A surface that mixes hydrocarbon, charged groups and exposed backbone poses a chemical problem: a binder must strip water from it while offering the buried polar atoms new partners. One such site, spread over the helices, strands and loops of a nucleotidyltransferase family protein from Zavarzinia, was the target for a nanobody. All structures and binding effects described here were predicted from computer models, not measured.

Target sequence: MTAYRPQYLEALALIARAASATVKAGGAAPILVGGAAVEFFTGGAITSGDFDLWTGADDLIRRNLLAVGFKDEDRQGRLVRGFYHPDLDMGVELVSGHLFDGRCDRARLVLARIGKDTIHLAPIEDLIADRMGQYNSSPQKVPAMLEQAAVLYLLADGLDDAYLHRRIHEDTAGDFGLPDLKDAAQELASKHERSRRHD

Starting nanobody: EVQLVESGGGLVQAGGSLRLSCAASGRTFSLSFVGWFRQAPGKERTFVARISLSIDIDYYADSVKGRFTISRDNAKNTVYLQMNSLKPEDTAIYYCAAIGSSSYVGRYDYWGQGTQVTVSS

This is the structural model for those sequences.
Amino acid sequence: MTAYRPQYLEALALIARAASATVKAGGAAPILVGGAAVEFFTGGAITSGDFDLWTGADDLIRRNLLAVGFKDEDRQGRLVRGFYHPDLDMGVELVSGHLFDGRCDRARLVLARIGKDTIHLAPIEDLIADRMGQYNSSPQKVPAMLEQAAVLYLLADGLDDAYLHRRIHEDTAGDFGLPDLKDAAQELASKHERSRRHD
Amino acid sequence: EVQLVESGGGLVQAGGSLRLSCAASGRTFSLSFVGWFRQAPGKERTFVARISLSIDIDYYADSVKGRFTISRDNAKNTVYLQMNSLKPEDTAIYYCAAIGSSSYVGRYDYWGQGTQVTVSS
């Protein structure tokens, strides 16, 4: 059974509250990216470390994160843009620059409702492409990143195949595309179906 | 072991609203998420929205965000899709689907038969 970790859910709720307050104050919407976005879309089957928030409104989101109980990071050796929540033992890192090297189509951002609050997440296609890029750049081709991409693909009916293929191609320097992702997803789905039959 | 039945489809003019229902029966305690999907004529089935049955989390496809709202009533084992500001391109058969308590994420194990939504211009 897929289930989110309780501390992930609590942190996500506080982060969504901070993101909603930031937008209400006229700031740009923060965007959840990285492993915590993967954890969100996989229903908690893939767990992450800290939350990565892409932001263009550092002062507002900083104040709003402090307001919901995060503190400036002083434990993990990170500088300036990190926060932690002492009660949840969960961290937030603010990231900036070009979202996915400027390759993300921002019209494709996902909007999630968390209780009464909302937060934007990276498009699933961009999360998949990023994971495949990490897999491709790894000297040993450790399968975990490809498996995460495959899990995301199996969950996400309604992906734009042309966009997804282009993004994978871009992030893997042309080494992979949608057919490679489909092969990995099919193998994962077949493995899962065999396990269910023998249970 | 779980049955899903959609209702609430019909014909509506552009700009109008409809509410779809997905009633679940059987071993519903084993469900973690319910999603809405739609299939337009001649096209692949696409994601619309998903809701957790245990926590207050839901999310939406880009094409419907701001117009559609997914909600649940756990006491009635029912999930709703409120569709506002309907457009002709929303015309489709709408399916609900559920994710079971399986060890692997995101596979929709149970599907309804679908309900037709037609939006006239």

Residues were numbered sequentially along each chain, without an antibody numbering scheme. Each design was made from, and compared with, the best one so far, called the template. All substitutions were in the nanobody, mostly in its binding loops CDR2 and CDR3.

## Design 1: position 102

Serine 102, in CDR3, grazed the target's Met1 and His192. Changing it to aspartate gave stronger predicted binding than the starting design. Asp102 made no steady contact, but the nanobody's Phe33 gained packing on target Thr2, and its framework Arg45 formed a salt bridge with target Asp157. The benefit was probably indirect, and this design became the template.

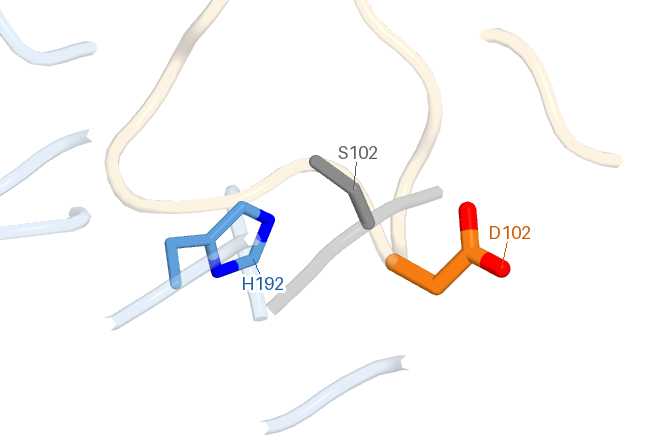
Serine 102 to aspartate near target His192, with the old side chain in gray, the new one in orange and the target in blue. Here and below, any dashes link polar atoms that lie close in one sampled model; the text follows the consensus of the predictions, so the two can differ.

## Design 2: positions 101, 103 and 106

Three CDR3 substitutions came together: serine 101 to arginine, serine 103 to asparagine and glycine 106 to alanine. Both serines hydrogen-bonded through their backbones to target Thr2, while the glycine brushed Thr2, Thr42, Ala45 and Leu155. With these in place, the binder was predicted to underperform the template by a wide margin. Arg101 kept its bond, Asn103 lost its own, and Ala106 packed on target Leu155. This design alone could not assign the blame.

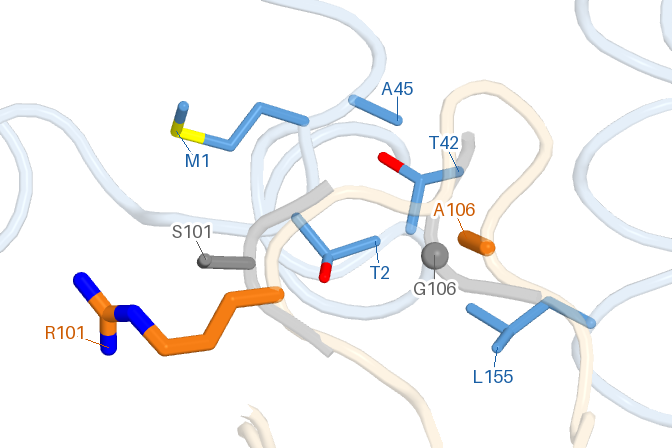
Glycine 106 to alanine and serine 101 to arginine, with target Met1, Thr2, Thr42, Ala45 and Leu155.

## Design 3: position 57

Isoleucine 57, in CDR2, packed on the target's Phe40 and Ile114. Changing it to tryptophan made predicted binding much weaker. The indole reached target Phe40, Phe41 and Ala112 but left Ile114, and the whole nanobody shifted, losing the Arg45 salt bridge. The ring was probably too large to fit without displacing the binder.

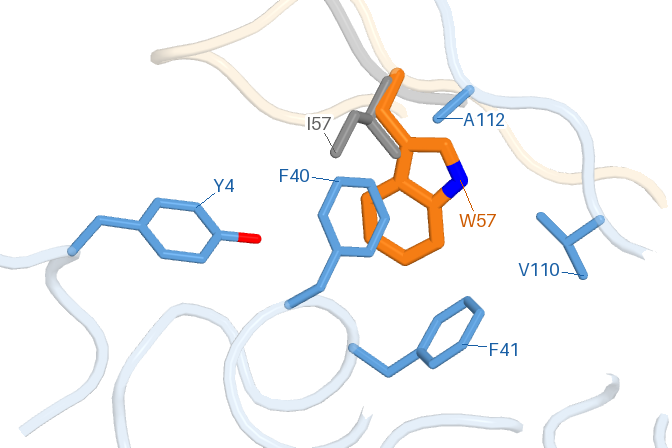
Isoleucine 57 to tryptophan beside target Phe40, Phe41 and Ala112, with the old binder laid onto the new pose.

## Design 4: position 106

Glycine 106, which lay lightly against target Thr2, Thr42, Ala45 and Leu155, was changed to alanine alone. For modelled binding, the substitution was beneficial. Ala106 packed on target Thr42, and a backbone hydrogen bond to target Thr2 appeared at Gly100 as one disappeared at Ser103. A methyl group can fill a small gap and restrain a flexible loop, and either effect may have helped. The design became the template, and suspicion for the loss in design 2 moved to the other two substitutions.

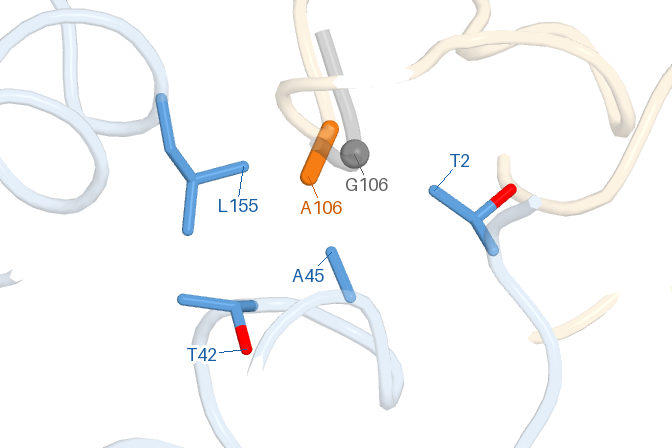
Glycine 106 to alanine among target Thr2, Thr42, Ala45 and Leu155.

## Design 5: position 57

Isoleucine 57, still against target Phe40 and Ile114, was changed to valine. This appeared to leave predicted affinity far lower. Valine touched the same two residues, but neighboring Asp56 lost its salt bridge with target Arg113. Since both a larger and a smaller side chain had fared badly, the position seemed to need a close fit.

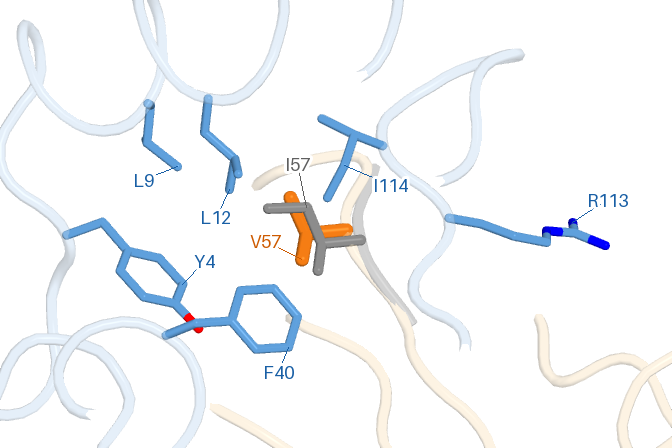
Isoleucine 57 to valine, with target Tyr4, Leu9, Phe40 and Ile114.

## Design 6: positions 102, 104 and 108

This design combined aspartate 102 to tyrosine, tyrosine 104 to histidine and tyrosine 108 to methionine. Asp102 had no steady partner, Tyr104 packed on target His192, and Tyr108 skimmed target Leu155. Against the template, computed binding was weaker. Tyr102 reached target Gly43, but His104 and Met108 held no lasting contacts, and the nanobody's Ser32 and Arg50 lost hydrogen bonds to target Thr2 and Tyr4. Those losses may have outweighed the new packing.

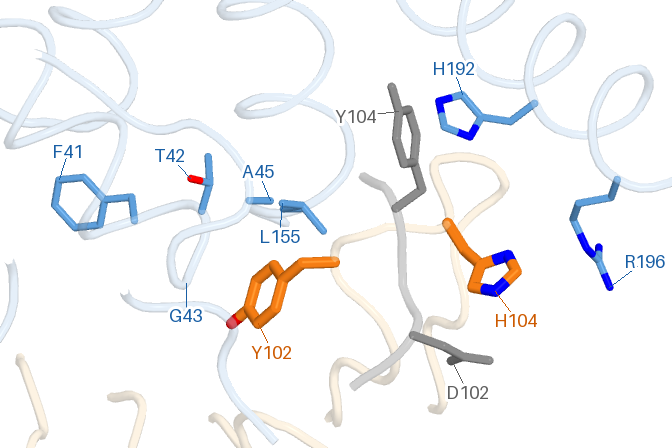
Tyrosine 104 to histidine and aspartate 102 to tyrosine, with target Gly43, Leu155 and His192.

## Design 7: position 58

Aspartate 58, in CDR2, met target Arg113 through a backbone hydrogen bond, packing and a salt bridge. With valine in its place, the binder was expected to fall far short of the template. The backbone bond and packing survived, but an uncharged side chain could not form the salt bridge. Charge pairing was therefore the likely source of the difference.

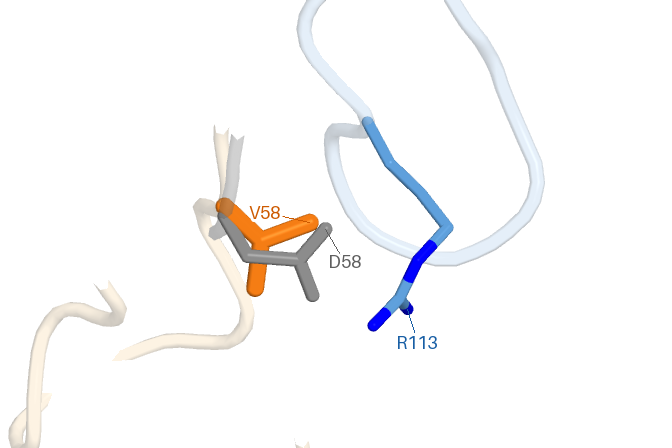
Aspartate 58 to valine beside target Arg113.

## Design 8: positions 57, 59 and 103

The substitutions were isoleucine 57 to proline, tyrosine 59 to glutamine and serine 103 to proline. Ile57 rested on target Phe40 and Ile114, Tyr59 covered Phe40, Phe41, Val110 and Ala112, and Ser103 grazed Met1 and Thr2. Together they made predicted binding far weaker, and the model could not place the nanobody reliably. Proline lacks a backbone NH and may have distorted either loop, while glutamine is a poor substitute for an aromatic ring on a nonpolar patch.

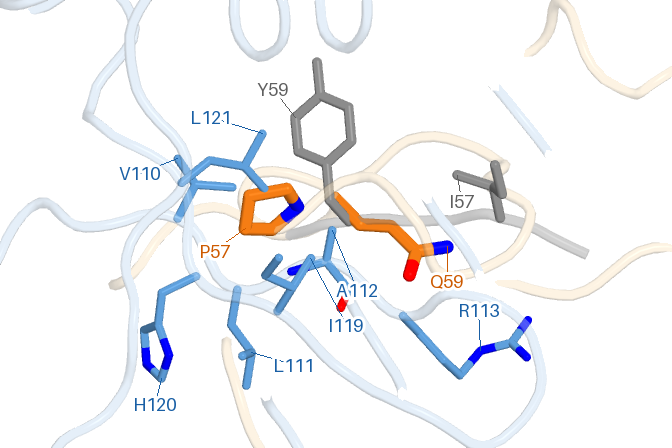
Tyrosine 59 to glutamine and isoleucine 57 to proline near target Val110, Ala112 and Arg113, with the variant laid onto the earlier pose.

## Design 9: position 50

Arginine 50, in CDR2, hydrogen-bonded to target Tyr4 and to the backbone of Phe40 and Phe41. For predicted binding, changing it to tryptophan was highly detrimental, and no dependable arrangement of the complex emerged. A guanidinium group donates hydrogen bonds in several directions, which a rigid indole with a single NH probably could not reproduce.

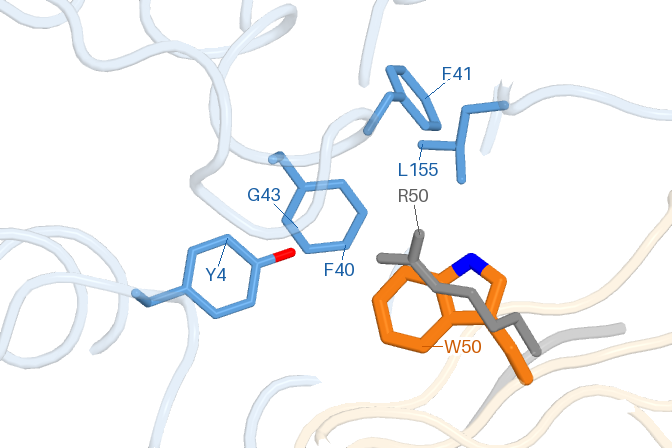
Arginine 50 to tryptophan, with target Tyr4, Phe40 and Phe41.

## Design 10: positions 56, 59 and 101

Aspartate 56 to serine, tyrosine 59 to serine and serine 101 to methionine were made together. Asp56 engaged target Arg113 and Gly115, Tyr59 covered the patch around target Phe40 and Phe41, and Ser101 bonded to the backbone of target Thr2. The combination seemed to leave modelled affinity much lower, with the binding geometry uncertain. Removing both a charge and a ring from CDR2 was a plausible cause, although no single substitution was isolated.

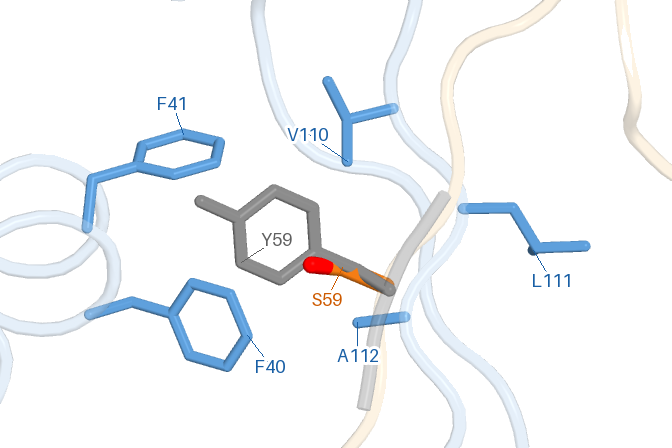
Tyrosine 59 to serine, with target Phe40, Phe41, Val110 and Ala112.

## Design 11: position 104

Tyrosine 104, packed on target His192, was changed to serine. Relative to the template, predicted binding was stronger. Ser104 only brushed target Met1, Ala45 and His192, but the nanobody's Asp109 gained a hydrogen bond to His192. Removing the ring may have let a polar partner approach the histidine. This design became the template.

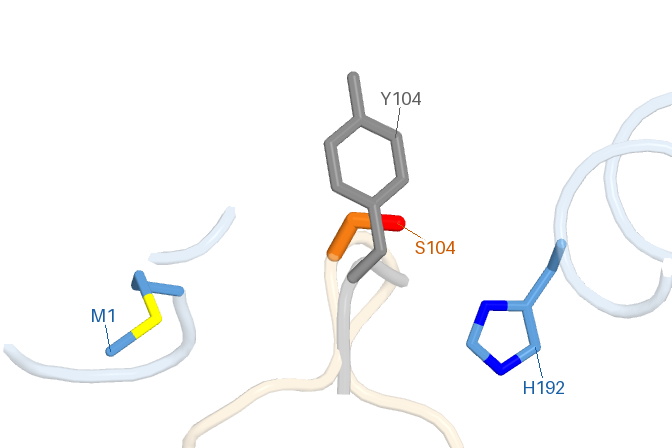
Tyrosine 104 to serine near target Met1 and His192.

## Design 12: position 103

Serine 103, in glancing contact with target Met1, Thr2 and His192, was changed to asparagine. The resulting binder appeared to match the template in the predictions, and was not carried forward. Asn103 made the same light contacts; Ser32 gained a hydrogen bond to target Thr2 while Asp109 lost its bond to target His192, perhaps an even trade. Arg101 thus became the likeliest culprit in design 2, though the templates differed.

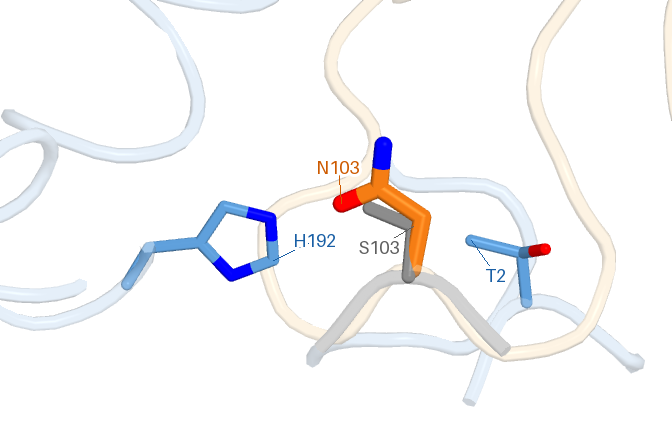
Serine 103 to asparagine near target Thr2 and His192.

## Design 13: positions 55, 103 and 105

This design joined isoleucine 55 to alanine, serine 103 to asparagine and valine 105 to isoleucine. Ile55 packed on target Tyr4 and Leu9, Ser103 lay loosely by Met1, Thr2 and His192, and Val105 packed on Leu188 and His192. The set made computed binding stronger and became the template.

Ala55 kept target Leu9, while Ile57 took over the contact with Tyr4. The backbones of Asn103 and Ala106 hydrogen-bonded to target Thr2, and the longer Ile105 added packing on target Val151. Fuller nonpolar packing and a better seated loop were both plausible reasons, but the credit belonged to the combination.

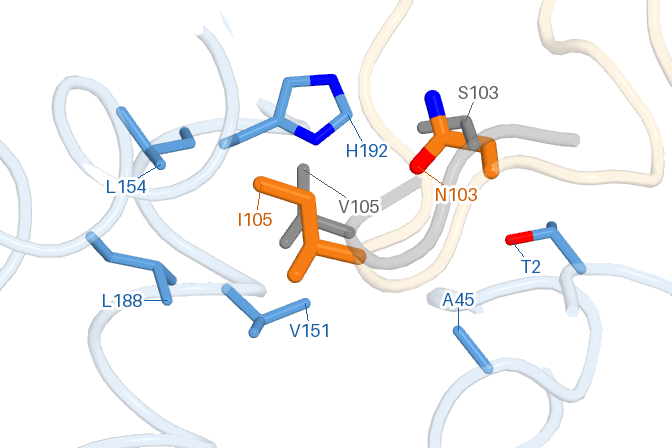
Valine 105 to isoleucine and serine 103 to asparagine, with target Thr2, Val151, Leu188 and His192.

## Design 14: position 50

Arginine 50, with its hydrogen bonds to target Tyr4, Phe40 and Phe41, was changed to isoleucine. For expected binding, this was severely detrimental. Ile50 found no steady partner, and Asp56 lost its salt bridge with target Arg113. Taken with the tryptophan result, this suggested that the position needed arginine's reach and hydrogen bond donors, which nonpolar bulk could not replace.

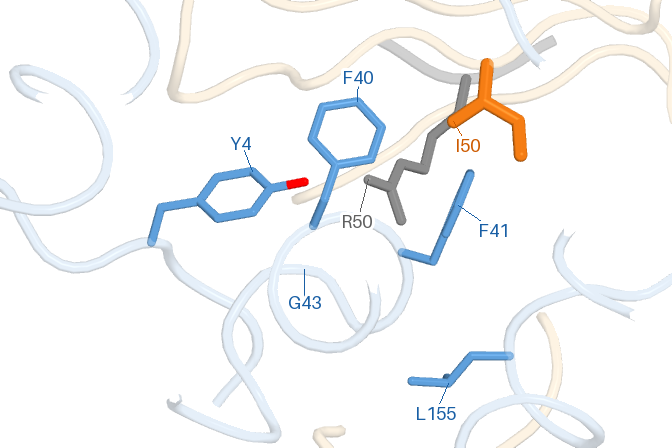
Arginine 50 to isoleucine, with target Tyr4, Phe40 and Phe41.

## Design 15: positions 102, 104 and 108

The substitutions were aspartate 102 to asparagine, serine 104 to threonine and tyrosine 108 to arginine. The first two residues lay lightly against target Met1, Ser104 also skimmed Thr2, Ala45 and His192, and Tyr108 packed on Leu155. The three appeared to leave predicted affinity lower. Thr104 only grazed target His192, Asn102 and Arg108 made no lasting contacts, and Arg45 lost its salt bridge with target Asp157. Lost packing on Leu155 may have contributed, but was not tested separately.

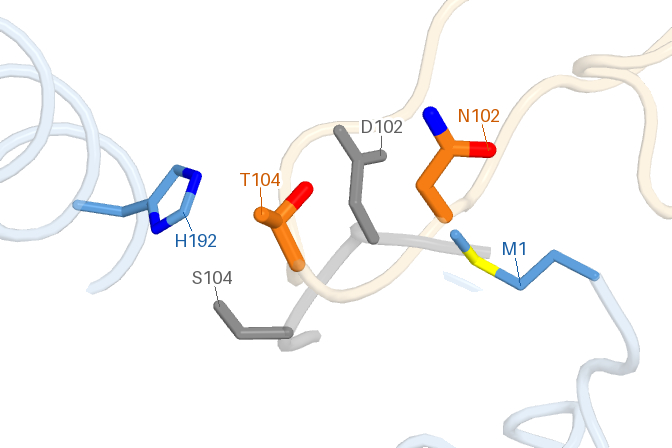
Serine 104 to threonine and aspartate 102 to asparagine, with target Met1 and His192.

## Design 16: position 100

Glycine 100, in CDR3, made only slight contact with target Thr2. Leucine in its place gave predicted binding about equivalent to the template's. The contacts were unchanged, probably because the new side chain had little target surface within reach, and the template was kept.

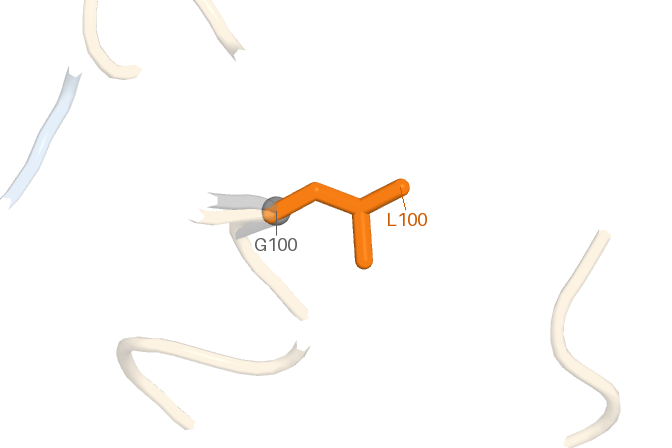
Glycine 100 to leucine, with no target residue close enough to be drawn.

## Design 17: position 100

Glycine 100, still just brushing target Thr2, was changed to alanine. This binder was predicted to perform about as well as the template, which again stayed. Alanine kept the same faint contact, so side-chain size seemed to matter little here.

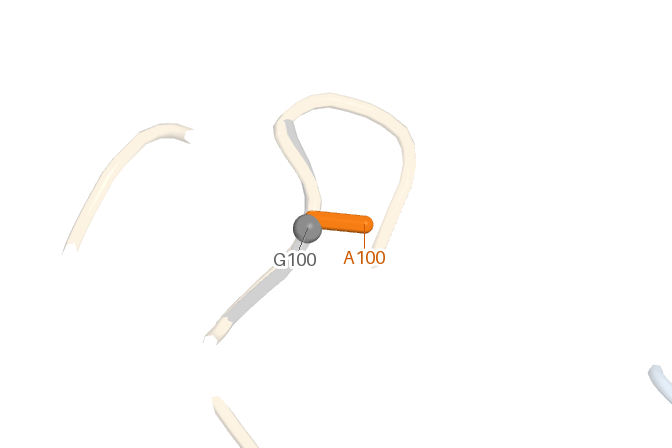
Glycine 100 to alanine, with no target residue near enough to show.

## Design 18: position 103

Asparagine 103 hydrogen-bonded through its backbone to target Thr2. Changing it to isoleucine made modelled binding weaker. Ile103 packed on target Met1, but the hydrogen bonds vanished and Ile105 lost target Val151. Because those bonds came from the backbone, the branched side chain probably acted by altering the loop's shape.

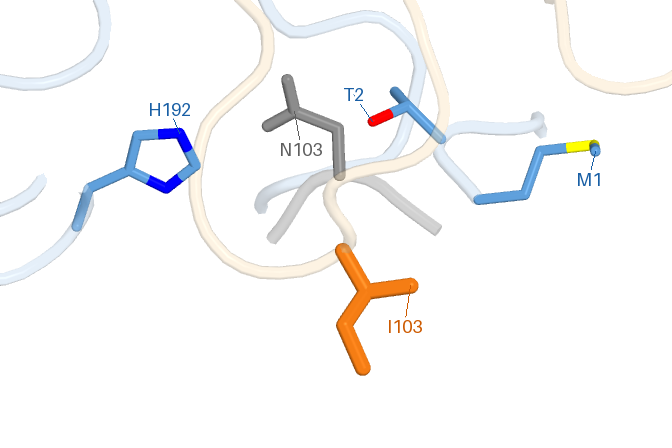
Asparagine 103 to isoleucine, with target Met1, Thr2 and His192.

## What the predictions favored

Design 13 was the best overall, with a confidently modelled interface and far stronger predicted binding than the start. It carried Ala55, Asp102, Asn103, Ser104, Ile105 and Ala106.

Final nanobody: EVQLVESGGGLVQAGGSLRLSCAASGRTFSLSFVGWFRQAPGKERTFVARISLSADIDYYADSVKGRFTISRDNAKNTVYLQMNSLKPEDTAIYYCAAIGSDNSIARYDYWGQGTQVTVSS

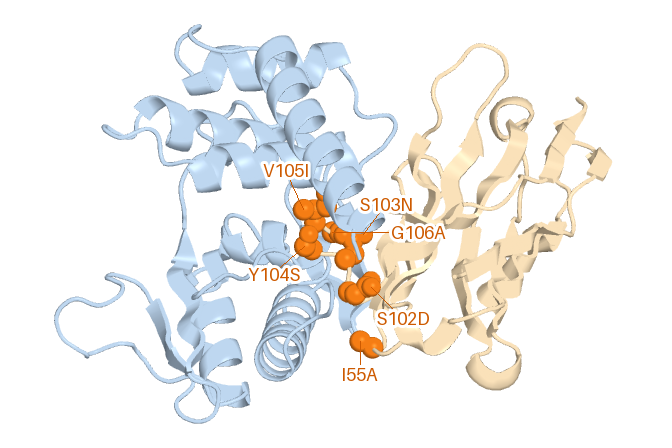
The final complex, with the target in pale blue, the nanobody in pale orange and side chains that differ from the start as orange spheres.

The predictions favored leaving the core of CDR2 intact: arginine at 50 to bond with target Tyr4 and the backbone of Phe40 and Phe41, isoleucine at 57 to fit against Phe40 and Ile114, and aspartate at 58 to pair with Arg113. Asp56 and Tyr59 also appeared worth keeping, though they were only replaced in combinations.

In CDR3, they favored modest side chains that let the backbone meet target Thr2: serine at 101, serine or asparagine at 103, serine at 104 and alanine at 106. Aspartate was preferred to serine at 102, apparently indirectly, and position 100 was tolerant. Ile105 and Tyr108 supplied nonpolar contacts to target Val151, Leu188 and Leu155, although neither was tested alone. The changes to avoid were nonpolar replacements at 50 or 58, a larger or smaller residue at 57, isoleucine at 103 and, less certainly, a long side chain at 101.